# Antibody replacements at an acidic surface of an acyl carrier protein

The antibody Fv covered a largely acidic surface of an acyl carrier protein from Pseudoxanthomonas, made of helices and their adjoining loops, with a few hydrophobic side chains among the charges. All structures and binding effects described here were predicted by computation, and none was measured.

Target sequence: MNEKDRILDRLRTMLQERFDADPNQVTEETKLSQLGVDSILMADMMIDIESDLDFTFKTLDLPKNPSVGDVVRLIQESMQPAG

Starting design: VH: DVQLQESGPSLVKPSQTLSLTCSVTGDSVARKIWSWIRKFPGNRLEYMGFVYRSDITYYNPSLKSRISITRDTSKNQYYLDLNSVTTEDTATYYCANRHLEYWGQGTLVTVSA VL: DIVLTQSPATLSVTPGNSVSLSCRASQSVRKSLHWYQQKSHESPRLLIKYAKFLVSGIPSRFSGSGSGTDFTLSINSVETEDFGMYFCQQDFLMSYTFGGGTKLEIK

This is the structural model for those sequences.
């Protein structure tokens, strides 16, 4: 299982536990607002993501009404070595 | 397998500082969120606070002026300091991870003259 | 501060019967409500996270339900090892509080 799939699976589990999202229905295109995730809950969730995946977000820049894929991208970008 | 263990004095005099250590094995103090909780006589639990990477902390507002939670990542330990204790601070003190899944065994601290 | 009120304070039950324990929050915590068991001389043990998700290793006779302000822990067919204290705990938006507990005791 590659890094992206591993990240996506961890997000699906978190969304299932916190927001009752069906992991089989959560794709990269899924909007977090459709799952009941507002900006305050997003901030709390991102703190848990850092701890769970043992990394630090380089930036918290997400588009308005972000998708699951937007969060995956931000995680992947933040896990890459600074070079 | 994550294990936590509290250590420190079992008796502290009023007005002194209560200082406890939590030793963690099986996980990293440097990269995770680590908590202190206490249980008073009468079974009331109180979340005290946590420490996180870059020494980011959260403290229960009722304790904010008296509490300090710090860490030493080289020893994989984190610490509780509670200043100016009174007999009302007598409790069993626990360390735990962020989601309170793994708890130490607890240490009873009595505040008495 | 979010206050969690647990009821009843004490439940007396004959082993084999089923019980429900209540936790009510003073304001919505959405799904951020967790249940713990604490037996004499032991540390708390997490049973249910996020209102309804059973922790690995916890017997299936335990279940949880609710959201917002009203939450229930259910134990189907209570066993002798289930007696002890039960606490709810919320961590919504970095607010951390515990309920006052329910003592489950043998009738």
């Amino acid at each position: 299982m590659n890094e992206k799939d591993r990240i996506l699976d961890r997000l699906r589990t978190m969304l299932q536990e916190r927001f009752d999202a069906d992991p089989n229905q959560v794709t990269e295109e899924t909007k977090l607002s459709q799952l009941g995730v507002d900006s305050i809950l997003m901030a709390d969730m991102m703190i848990d993501i850092e701890s769970d995946l043992d990394f630090t977000f380089k930036t918290l820049d997400l588009p308005k009404n972000p998708s699951v894929g937007d969060v995956v991208r931000l995680i992947q970008e933040s896990m890459q070595p600074a070079g | 397998d994550v294990q936590l263990q509290e250590s420190g004095p079992s008796l502290v005099k009023p007005s002194q500082t209560l200082s406890l250590t939590c030793s963690v094995t099986g996980d990293s103090v440097a990269r995770k969120i680590w908590s202190w909780i206490r249980k008073f006589p009468g079974n009331r639990l109180e979340y005290m606070g946590f420490v996180y990477r870059s020494d980011i902390t959260y403290y229960n507002p009722s304790l904010k002026s008296r509490i300090s939670i710090t860490r030493d990542t080289s020893k994989n330990q984190y610490y509780l300091d509670l200043n100016s204790v009174t007999t009302e601070d007598t409790a069993t003190y626990y360390c735990a991870n962020r989601h309170l899944e793994y708890w130490g065994q607890g240490t009873l601290v009595t505040v008495s003259a | 501060d979010i206050v969690l009120t647990q009821s009843p304070a004490t439940l007396s039950v004959t082993p084999g019967n089923s019980v429900s324990l209540s936790c009510r929050a003073s304001q919505s915590v959405r799904k951020s409500l967790h249940w713990y068991q604490q037996k004499s001389h032991e540390s708390p043990r997490l049973l249910i996270k996020y209102a309804k998700f059973l922790v690995s290793g916890i017997p299936s006779r335990f279940s949880g339900s609710g959201s917002g302000t009203d939450f229930t822990l259910s134990i189907n067919s209570v066993e002798t090892e289930d007696f002890g204290m039960y606490f709810c705990q919320q961590d919504f938006l970095m607010s951390y509080t515990f309920g006052g507990g329910t003592k489950l005791e043998i009738k």

Numbering runs sequentially along each chain rather than following an antibody scheme. Antibody residues are labeled heavy or light, and all others belong to the target.

## Heavy Asp55Gly, light Arg30Met and light Phe53Tyr

Heavy Asp55 in CDR-H2 had no stable target contact. Light Arg30 in CDR-L1 formed a salt bridge with Asp38, hydrogen-bonded to the Gly36 backbone and touched Leu41, while light Phe53 in CDR-L2 rested against Gln16 and Glu17. Replacing all three was computed to be neutral, and the starting design was kept.

Heavy Gly55 made no lasting contact, light Met30 lay against Phe19, and light Tyr53 hydrogen-bonded to the Gln16 backbone. Opposing effects may have canceled.

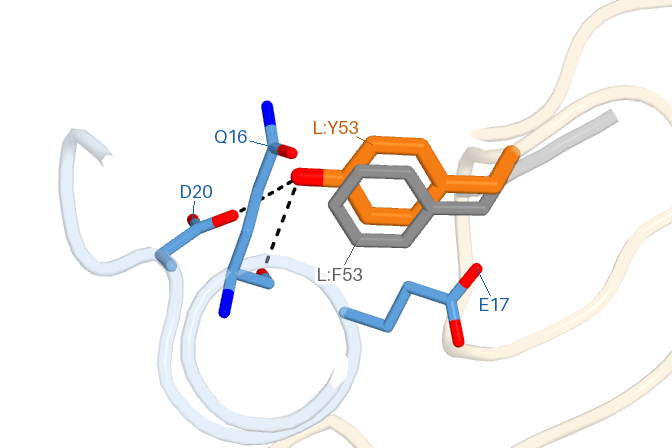
Light Phe53Tyr beside target Gln16, Glu17 and Asp20, with the old side chain in gray, the new one in orange and target residues in blue. Each close-up shows one of several predicted models, with close polar atoms joined by dashes; the text counts only contacts that most of the models share.

## Light Lys52Arg

Light Lys52 in CDR-L2 formed a salt bridge with target Asp20. Arginine here brought no predicted change and was set aside. It preserved the positive charge but found no consistent partner.

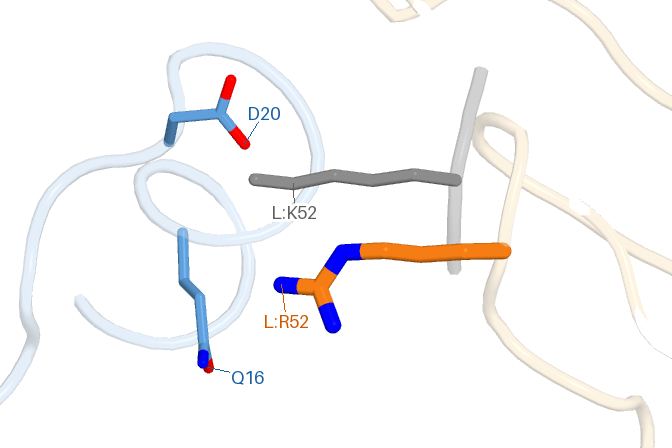
Light Lys52Arg with target Gln16 and Asp20.

## Light Phe53Tyr

This mutant changed only the ring lying against target Gln16 and Glu17. It was computed to be neutral and was not kept. The tyrosine still touched Glu17 and hydrogen-bonded to Asp20 and the Gln16 backbone, but those bonds may only have repaid the cost of taking the hydroxyl out of water.

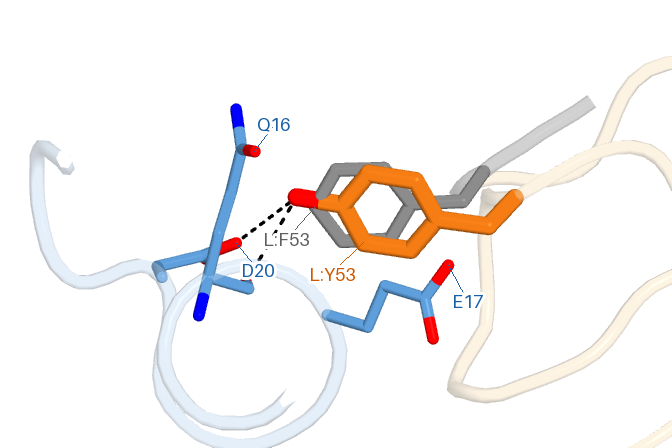
Light Phe53Tyr with target Gln16, Glu17 and Asp20.

## Light Lys31Tyr

Light Lys31 in CDR-L1 also formed a salt bridge with target Asp20. Tyrosine gave a predicted gain, and this mutant became the best design so far.

The ring lay across Arg18, Phe19 and Asp20 and made a hydrogen bond to Asp20. Broad aromatic contact probably suited this spot better than a second lysine sharing one carboxylate, even though heavy Arg98 lost its salt bridge to Asp44.

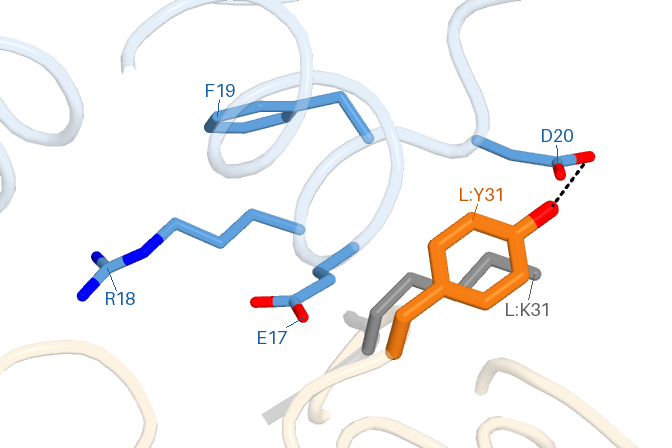
Light Lys31Tyr with target Glu17, Arg18, Phe19 and Asp20.

## Light Tyr31Trp

Tryptophan replaced the tyrosine spanning target Arg18, Phe19 and Asp20. The predicted effect was neutral, so tyrosine stayed. The larger ring touched Phe19 and Asp20 without the hydrogen bond, suggesting that the aromatic surface mattered more than the hydroxyl.

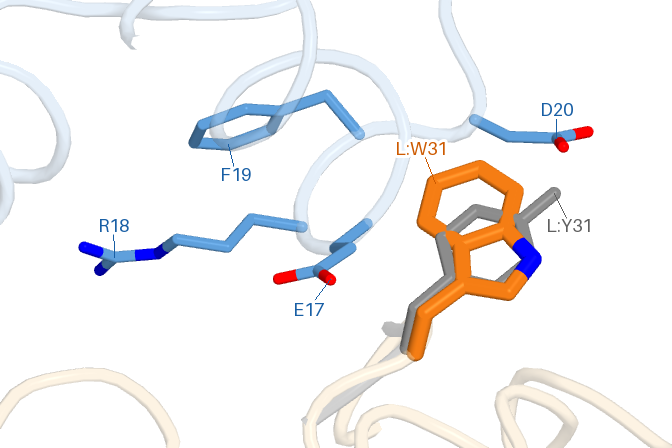
Light Tyr31Trp with target Glu17, Arg18, Phe19 and Asp20.

## Light Lys49Glu

Light Lys49, a framework residue, formed a salt bridge with target Glu17. Reversing its charge caused a large predicted loss, and the mutant was dropped. No reliable bound arrangement emerged, plausibly because an attraction to Glu17 had become a repulsion.

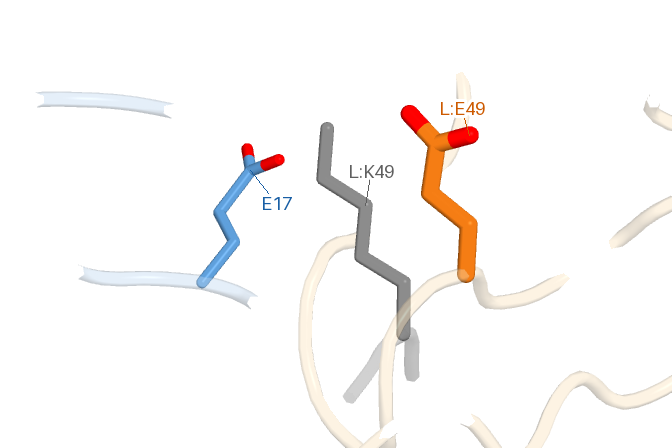
Light Lys49Glu with target Glu17.

## Light Lys52Arg alongside light Tyr31

The lysine paired with target Asp20 was again replaced by arginine, now with light Tyr31 present. The replacement was computed to be favorable and was carried forward.

Arginine kept the salt bridge and added hydrogen bonds to the backbone of Gln16 and Glu17, as its branched guanidinium group can serve several acceptors at once. Since it had been neutral earlier, the benefit apparently depended on light Tyr31.

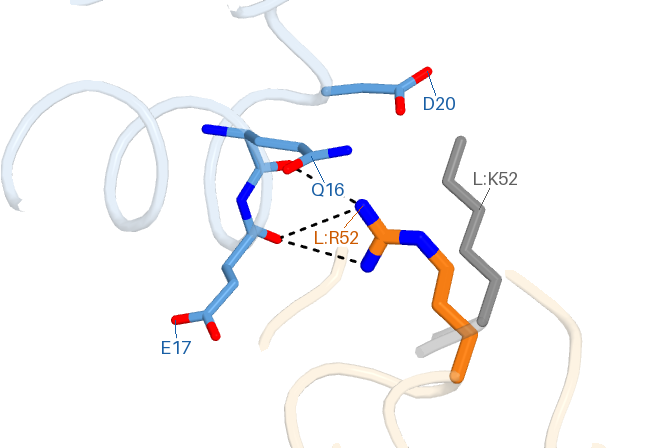
Light Lys52Arg with target Gln16, Glu17 and Asp20.

## Heavy Arg98Ile, light Lys49Arg and light Tyr50Glu

Heavy Arg98 in CDR-H3 paired with target Asp48, and light Lys49 with Glu17. Light Tyr50 in CDR-L2 lay against Glu17 and Arg18, hydrogen-bonding to the latter. Together the replacements were computed to be strongly unfavorable and were discarded.

The complex could not be modeled with confidence. Removing a salt bridge and placing an acid near Glu17 were both plausible causes, but neither was tested alone.

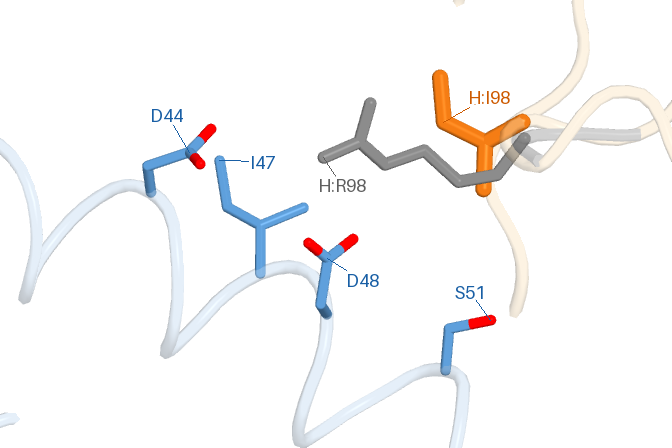
Heavy Arg98Ile, laid onto the earlier design's pose, with target Asp44, Ile47, Asp48 and Ser51.

## Heavy Arg53Lys

Heavy Arg53 in CDR-H2 formed a salt bridge with target Glu50 and touched Thr56. A predicted gain made the lysine mutant the best design so far.

Lysine hydrogen-bonded to Thr56 and the Phe55 backbone, while heavy Lys32 gained contact with Ser51. Engaging this target loop may have outweighed the lost salt bridge.

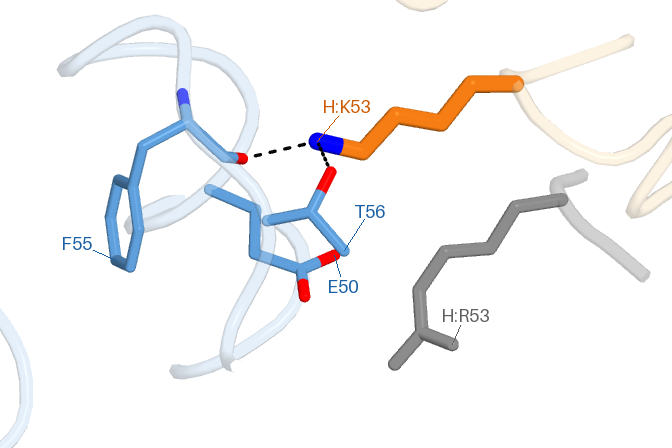
Heavy Arg53Lys with target Glu50, Phe55 and Thr56.

## Light Tyr31Met

In the best design so far, light Tyr31 rested against target Asp20. Methionine produced a large predicted loss and was not kept.

It touched Arg18 instead, and light Arg52 lost both backbone hydrogen bonds. The flexible chain probably could not stand in for a ring that both covered Asp20 and supported the arginine's position.

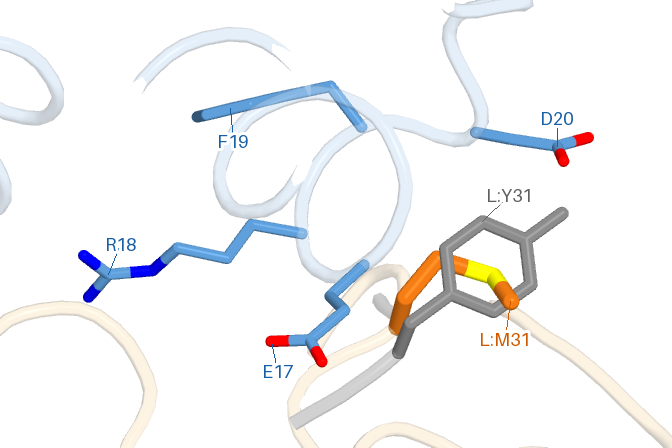
Light Tyr31Met with target Glu17, Arg18, Phe19 and Asp20.

## Heavy Tyr52Leu

Heavy Tyr52 in CDR-H2 contacted target Ile47 and Ser51, with hydrogen bonds to Glu50 and the Ser51 backbone. Leucine was computed to be favorable and was retained.

It only grazed Ile47, so its own contacts did not explain the gain. However, heavy Arg98 recovered its salt bridge to Asp44, and heavy His99 gained a hydrogen bond to Asp48. The smaller side chain may have let CDR-H3 settle against that helix.

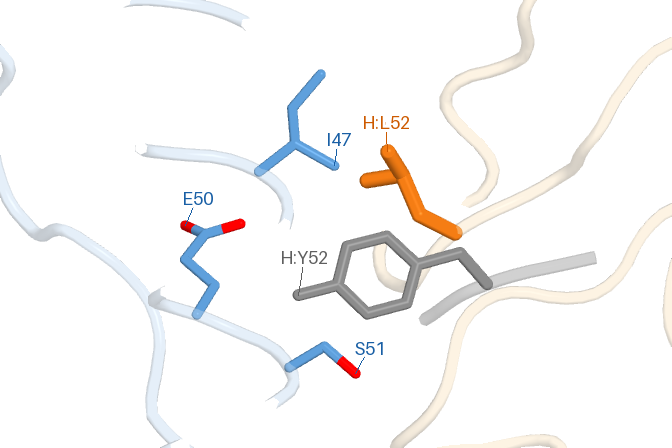
Heavy Tyr52Leu with target Ile47, Glu50 and Ser51.

## Light Phe53Tyr alongside light Arg52

Light Phe53 now touched only target Glu17. Tyrosine again yielded neither a predicted gain nor a loss, and phenylalanine remained. The new ring made the same contact, with no hydrogen bond from its hydroxyl.

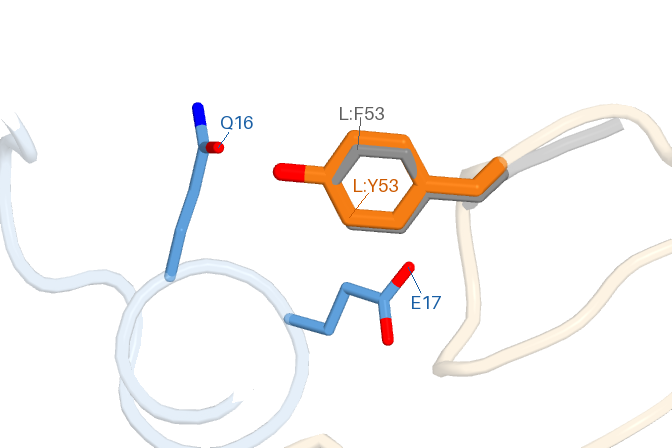
Light Phe53Tyr with target Gln16 and Glu17.

## Heavy Lys53Arg, light Met94His and light Ser95Gln

Heavy Lys53 hydrogen-bonded to the target's Phe55 backbone. In CDR-L3, light Met94 touched Asp44 and Ile47, while light Ser95 had no stable contact. The combination gave a predicted gain, and all three replacements were kept.

Unlike before, heavy Arg53 hydrogen-bonded to the Glu50 and Phe55 backbones and formed a salt bridge with Asp54, perhaps helped by the smaller heavy Leu52. Light His94 hydrogen-bonded to Asp44, and light Gln95 found no steady partner. The new polar contacts suited this acidic region, but no single replacement could be credited.

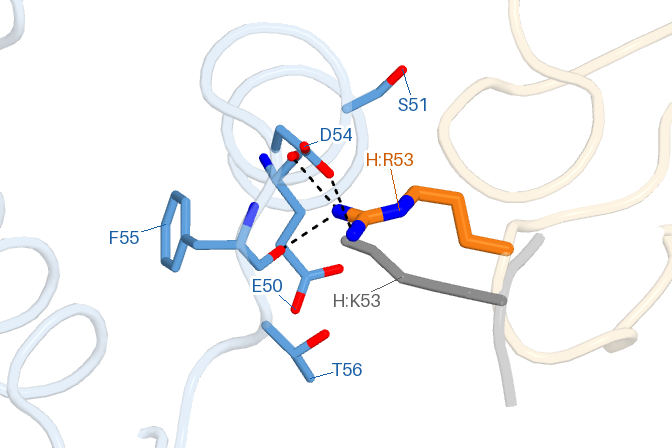
Heavy Lys53Arg with target Glu50, Ser51, Asp54, Phe55 and Thr56.

## Light Phe53Asp

Aspartate replaced the ring resting on target Gln16 and Glu17. It was computed to be unfavorable and was dropped. The carboxylate sat close to Glu17, so repulsion probably compounded the loss of aromatic packing.

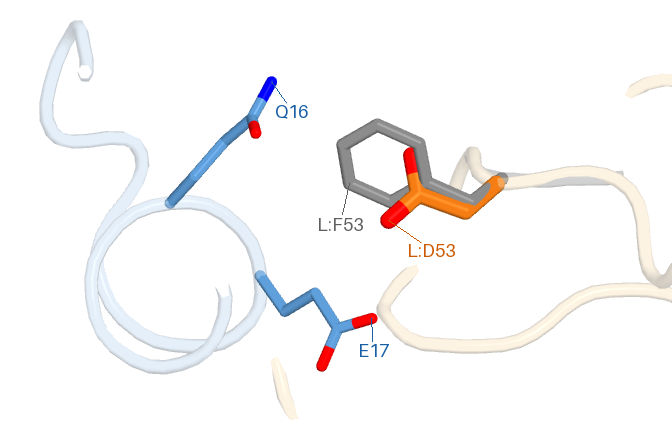
Light Phe53Asp with target Gln16 and Glu17.

## Heavy Lys32Asn, heavy Arg98Ser and light Tyr50Asp

Heavy Lys32 in CDR-H1 only brushed target Ser51, heavy Arg98 formed salt bridges with Asp44 and Asp48, and light Tyr50 lay against Glu17 and Arg18. This mutant suffered a large predicted loss and was discarded.

No dependable model of the complex emerged. Removing two positive charges and adding a negative one likely worked against the acidic surface, though the individual effects were not separated.

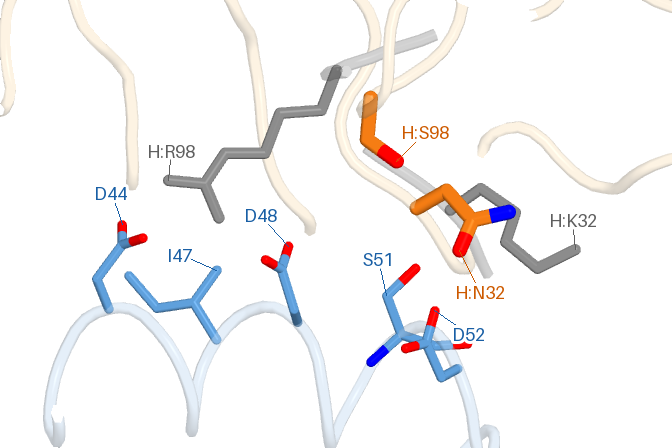
Heavy Arg98Ser and heavy Lys32Asn, laid onto the earlier design's pose, with target Asp44, Ile47, Asp48, Ser51 and Asp52.

## The best design overall

Final design: VH: DVQLQESGPSLVKPSQTLSLTCSVTGDSVARKIWSWIRKFPGNRLEYMGFVLRSDITYYNPSLKSRISITRDTSKNQYYLDLNSVTTEDTATYYCANRHLEYWGQGTLVTVSA VL: DIVLTQSPATLSVTPGNSVSLSCRASQSVRYSLHWYQQKSHESPRLLIKYARFLVSGIPSRFSGSGSGTDFTLSINSVETEDFGMYFCQQDFLHQYTFGGGTKLEIK

The best design carried heavy Tyr52Leu and light Lys31Tyr, Lys52Arg, Met94His and Ser95Gln, with heavy position 53 back at arginine. It showed a large predicted gain over the start, and its interface was modeled with confidence.

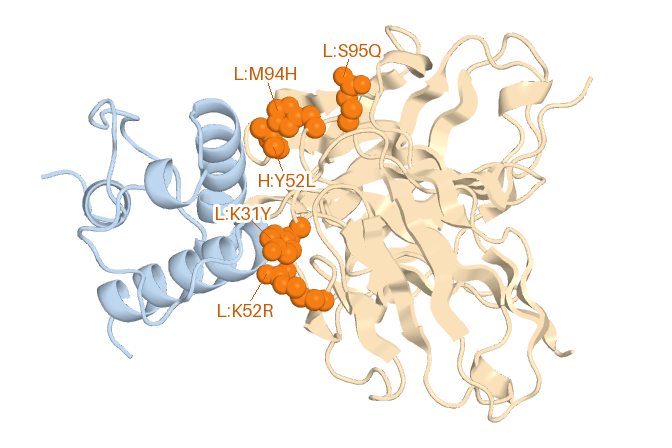
The whole final complex, with the target in pale blue, the antibody in pale orange and side chains that differ from the start as orange spheres.

## What the target wants from a binder

Around target Gln16 to Asp20, the predictions favored rings combined with positive charges. That meant tyrosine or tryptophan at light 31, phenylalanine or tyrosine at light 53, lysine at light 49 facing Glu17, and, with light Tyr31 present, arginine at light 52 facing Asp20.

Along target Asp44 to Phe55, the favored design used heavy Arg98, heavy His99 and light His94 to meet the helix's acids, and a basic residue at heavy 53 to reach the loop backbone. Leucine was preferred to tyrosine at heavy 52, beside Ile47. Light Phe92 and Leu93 covered the hydrophobic Leu41.

The predictions disfavored acids near target Glu17 and methionine at light 31. They also disfavored combinations that removed heavy Arg98 and made light 50 acidic.